The target is an A-kinase anchor protein 7-like phosphoesterase domain-containing protein from Halobacteroidaceae.

Target sequence: MVEPAELDKEVFIVLTLDYDDLTPALKIQESIAEYYNLYEDGQYPELHITLDRINKDSIQQAKKILEKIAKDTQPVPIAISNFECFKLSNSLVLKVDETQALVKLANKIHNQLSTNGLSTIDDYVDWNFHITLVNNHFTDNKISDFEFNTLCSVLDGLESPISTTAKSIEIWQPTLNPEEKQVASFKL

Starting minibinder: MRRRRRRRRRRLERELARELQREARRFLRRAARNGESYEDRIPELIDFLLKALARYGPRYRRRR

Every structure here is computed rather than measured, so read each effect on binding as a prediction.

If the binder carried A54G, would its predicted binding get stronger? No, it would stay about the same. On the binder's second helix, A54 rests against the target's Y35, which glycine only grazes. The methyl group seems dispensable here, and the starting design remains the running best.

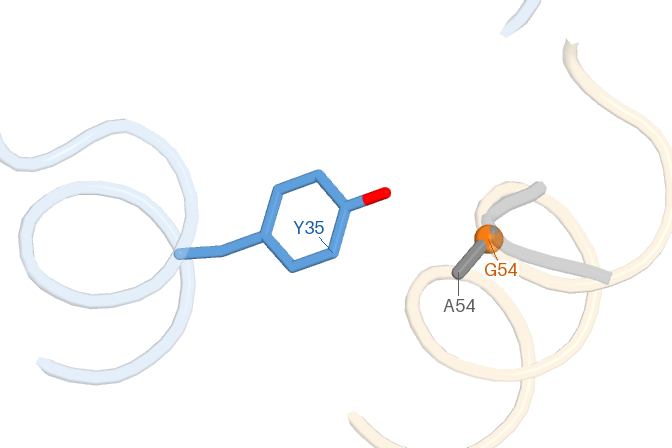
A54G beside Y35, with the old side chain gray, the new one orange and target residues blue. Each close-up shows one of several predicted models, with close polar atoms joined by dashes; the discussion ignores those that don't recur across predictions.

With E13R and L53K, is the binder predicted to become less sticky? Yes, far less, and the pair is dropped. E13, on the first helix, had touched the target's F146, and L53, on the second, its E147 and L151; now no reliable pose emerges. Burying a charged lysine could be costly, but neither mutation is tested alone.

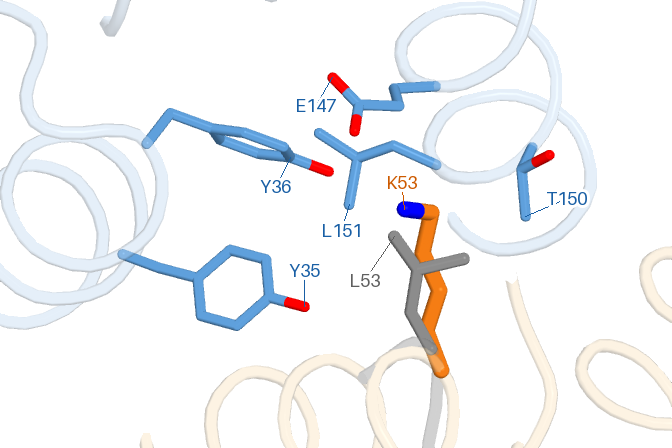
L53K with target residues Y35, E147 and L151.

If L50Y and Y60L went into the second helix, would the modelled complex be more or less stable? About equally stable, so neither is kept. L50 sits among the target's S31, I32, Y35 and L151; tyrosine retains S31 and Y35 and hydrogen-bonds to the S31 backbone. Position 60 stops grazing the target's F146. The binder shifts, its first helix trading the target's F146 and T150 for new contacts at S153 and V154.

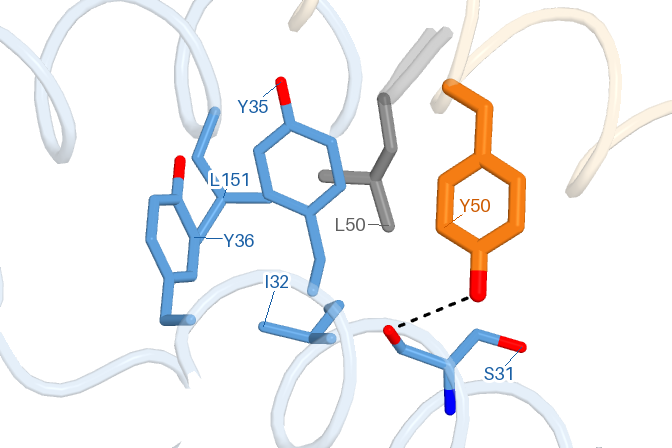
L50Y with target residues S31, I32, Y35 and L151.

Are Y38D and G57A likely to harm binding? No, they are predicted to help, and they give a new running best. On the second helix, position 38 gives up packing and a hydrogen bond with the target's E159 and just brushes P161, while A57 lightly meets the target's F146 and E147. Binder L20 gains target T150, and binder I42 loses target I28. Alanine may steady the helix, though the contacts offer no clear explanation.

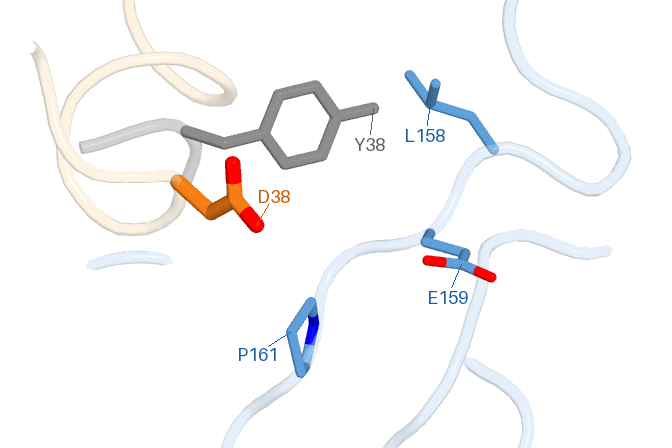
Y38D near target residues L158, E159 and P161.

If the binder carried E39Y, L50T and L53G, would its computed binding strengthen? No, it would weaken sharply, so all are discarded. The original second-helix residues met the target's P24, the patch around Y35, and E147, respectively; the variant cannot be placed with confidence. Shrinking two leucines plausibly removes both nonpolar surface and helix stability.

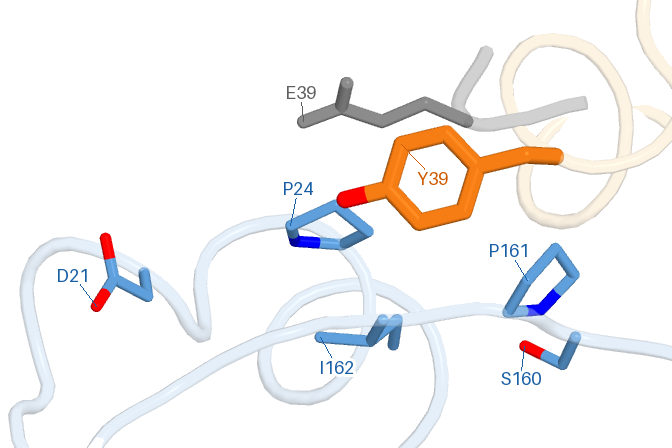
E39Y near target residues D21, P24 and P161.

With L16I, L50V and R64Q, should we expect a less sticky binder? No, an equally sticky one is predicted, and the running best stands. On the first helix, I16 keeps the target's F146 but loses T150. V50 retains only the target's Y35 and L151, and the tail position 64 makes no lasting contact either way. New packing by binder Q21, I42 and L53 may compensate.

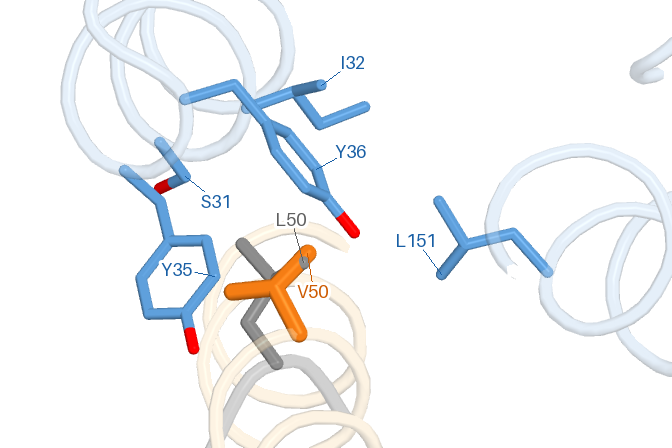
L50V with target residues S31, I32, Y35 and L151.

If E39D went in, would the predicted complex be more or less stable? About equally stable, and E39 stays. Both acidic side chains lie against the target's P24, so the difference in length seems unimportant.

Before leaving that round, note that the following one precedes it in order and starts from the same running best.

Are L49N and A54L likely to be harmful? Yes, they are predicted to be very harmful, and both are dropped. These second-helix positions had contacted the target's V154 and Y35, respectively, and no dependable pose remains. Polar asparagine may suit the nonpolar surface poorly, or leucine may crowd Y35.

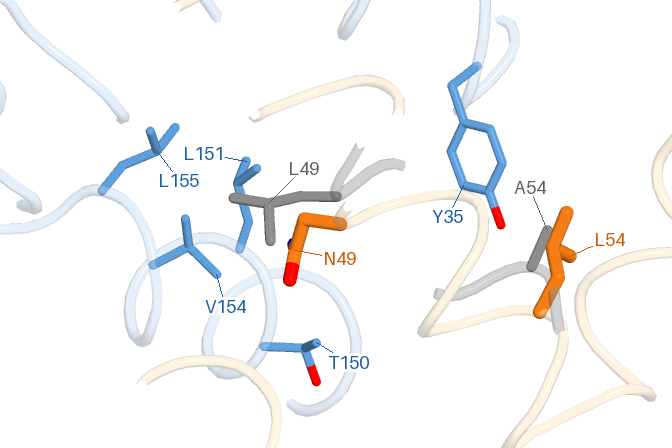
L49N and A54L with target residues Y35, V154 and L155.

By comparison, the E39D round preserves the side chain's chemistry and removes only a methylene group.

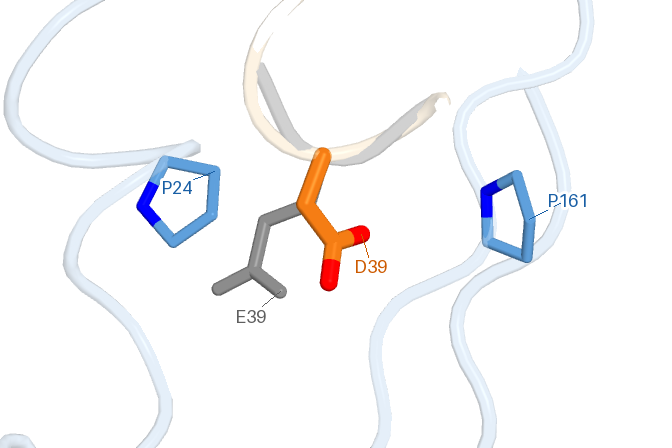
E39D near target residues P24 and P161.

If the binder carried L50I, would its predicted binding get stronger? No, it would weaken instead, so leucine stays. Isoleucine keeps the target's S31, I32 and Y35 but misses L151, while binder L53 picks up target T150. Branching close to the backbone may fit less comfortably, a cost that valine's companion mutations could have masked earlier.

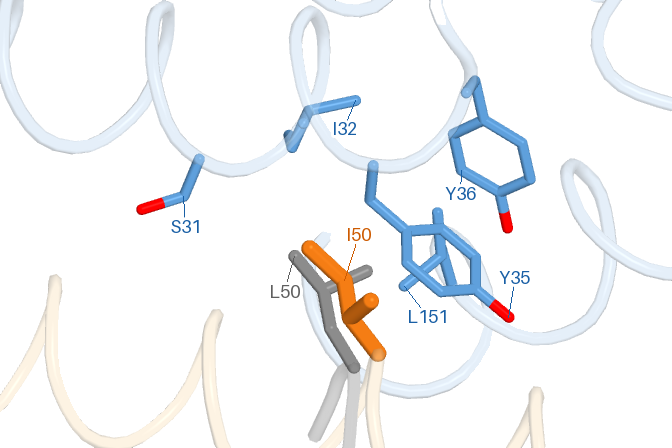
L50I with target residues S31, I32, Y35 and L151.

With E13Q, does the modelled binder become less sticky? No, it becomes stickier, and the mutation joins the running best. Glutamate touched only the target's F146; glutamine also meets N149 and hydrogen-bonds to T150. A neutral amide can donate hydrogen bonds and is easier to bury, which may explain the gain. Binder R9 and Y60 also settle against target F146 and binder L53 against target Y35, though L50 loses target L151.

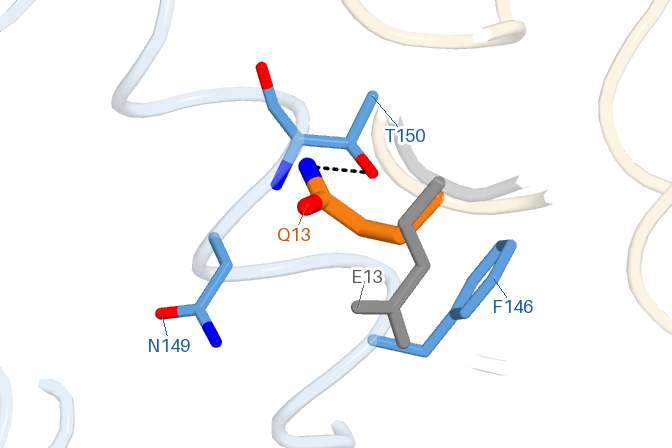
E13Q with target residues F146, N149 and T150.

If I46V and L50V went in, would the computed complex be more or less stable? About equally stable, so the pair is not kept. On the second helix, V46 holds the target's I28, I32 and L155 and adds F83, while V50 loses target S31. Binder L49 and L53 find new contacts, perhaps offsetting the smaller side chains.

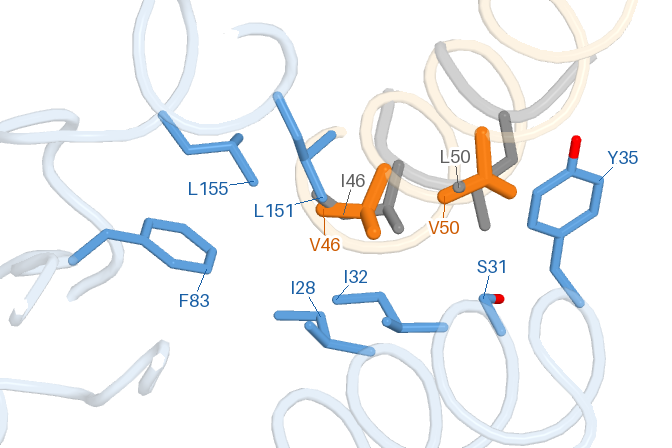
I46V and L50V with target residues I28, I32, Y35, F83 and L155.

Is A54G likely to harm binding in the present running best? No, it is predicted to be neutral, and alanine stays. Packing against the target's Y35 gives way to a hydrogen bond from the binder's backbone to that tyrosine, apparently an even trade.

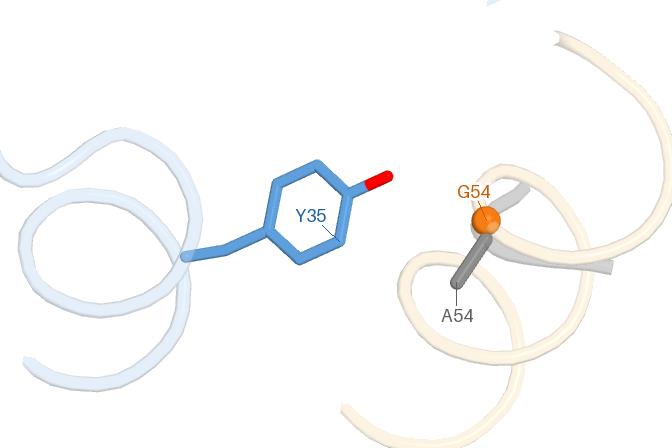
A54G beside target residue Y35.

If the binder carried L12A, would its modelled binding strengthen? No, it would stay about the same, and L12 is retained. Shortening this first-helix residue leaves only a faint touch on the target's F146, which binder Y60 also releases. Other binder residues probably cover the ring well enough.

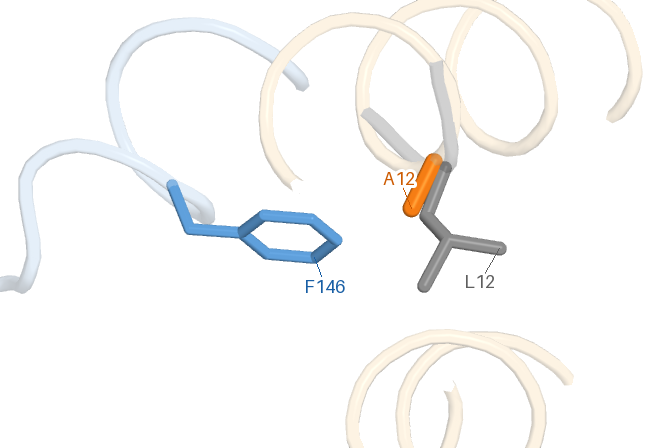
L12A beside target residue F146.

With R29A, E39Q and I46V, is the binder expected to become less sticky? No, it is predicted to be stickier, and all three enter the running best. First-helix position 29 has no lasting target contact before or after, Q39 leaves the target's P24, and V46 keeps the target's I28, I32 and L155. Binder L49 gains target L155, while D47 loses its hydrogen bond to target S31 and L53 leaves target Y35. These contacts do not explain the gain, and no single mutation can claim it.

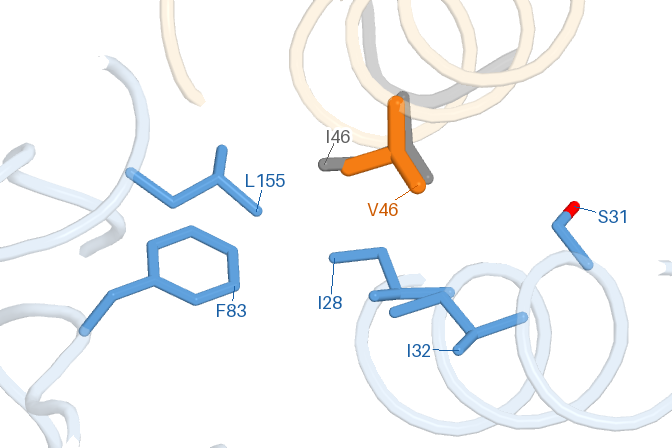
I46V with target residues I28, I32, F83 and L155.

If Q21R went in, would the predicted complex be more or less stable? About equally stable, so Q21 stays. This first-helix glutamine hydrogen-bonds to the backbone of the target's S153. Arginine loses that bond but lies along both S153 and V154, which may make up for it.

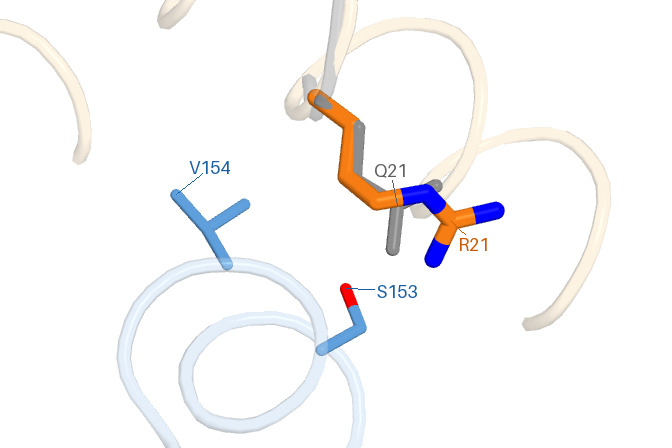
Q21R with target residues S153 and V154.

Are R9D and L50V likely to harm binding? Yes, harm is predicted, and both are dropped. On the first helix, R9 lies against the target's F146, which aspartate scarcely reaches, and V50 loses the target's S31 and L151. The binder's A54 hydrogen bond and Y60 packing also disappear. An aromatic face generally suits arginine better than aspartate, but either mutation could be responsible.

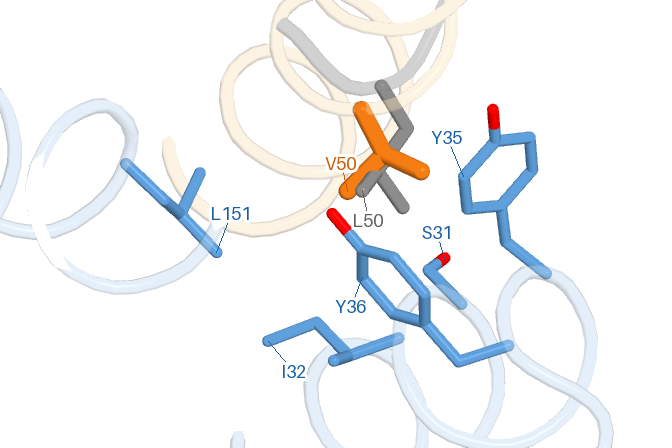
L50V with target residues S31, I32, Y35 and L151.

If the binder carried L16H, A17L and Q39L, would its computed binding get stronger? No, it would weaken greatly, so none is kept. L16 had covered the target's F146 and T150, A17 had skimmed target T150 and S153, and Q39 had no regular partner. The variant has no trustworthy pose, perhaps because polar histidine or a bulky L17 unseats the first helix.

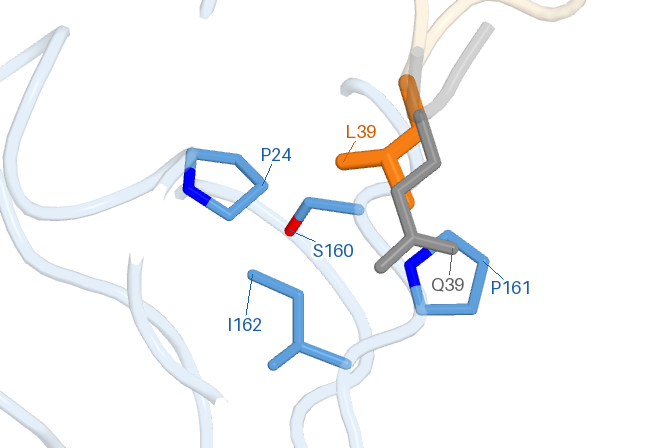
Q39L near target residues P24, S160 and P161.

With L50V and A54G, is the binder predicted to become less sticky? Yes, less sticky, and the running best is unchanged. V50 loses the target's S31, G54 gives up both close packing and a hydrogen bond with target Y35, and Q13 slips off target N149. Glycine alone was tolerated in earlier rounds, so valine, or trimming both neighbours at once, may be the cause.

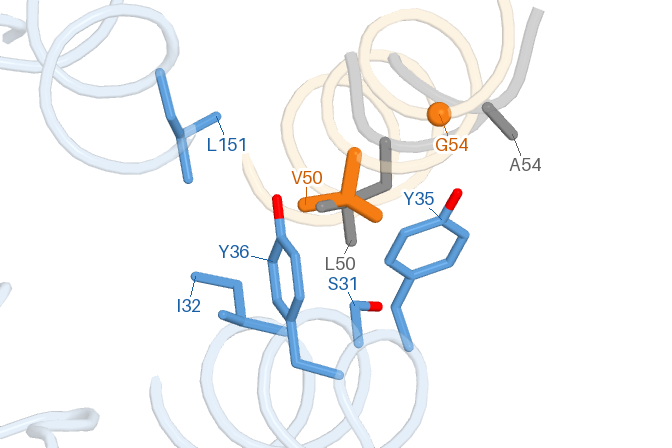
L50V and A54G with target residues S31, I32, Y35 and L151.

The overall best carries E13Q, R29A, Y38D, E39Q, I46V and G57A, and is predicted to bind far better than the start, with a confidently modelled interface.

Final sequence: MRRRRRRRRRRLQRELARELQREARRFLARAARNGESDQDRIPELVDFLLKALARYAPRYRRRR

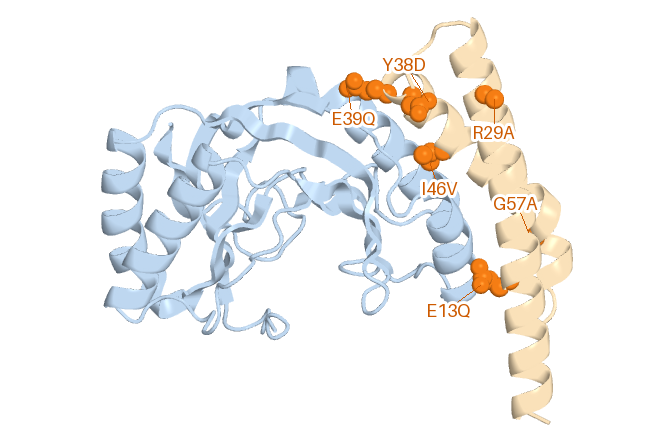
The final complex, with the target pale blue, the binder pale orange and side chains that differ from the start as orange spheres.

What does this target want from a binder? The predictions favor a nonpolar face on the second helix. Binder I42, P43, V46 and L49 cover the target's I28, I32, F83, V154 and L155, while L50 and a small A54 meet target Y35, and L53 meets target T150. On the first helix, they favor glutamine at position 13, hydrogen-bonded to target T150, with R9, L12 and L16 joining the second helix's Y60 around target F146. Binder Q21 adds a hydrogen bond to target S153, and R61 a salt bridge to target E147.

The predictions disfavor isoleucine at position 50, and valine there is tolerated only in some combinations. They also caution against polar or charged replacements for binder leucines 16, 49, 50 and 53, and against bulk at 17 or 54, though those warnings come only from rounds that combine several mutations.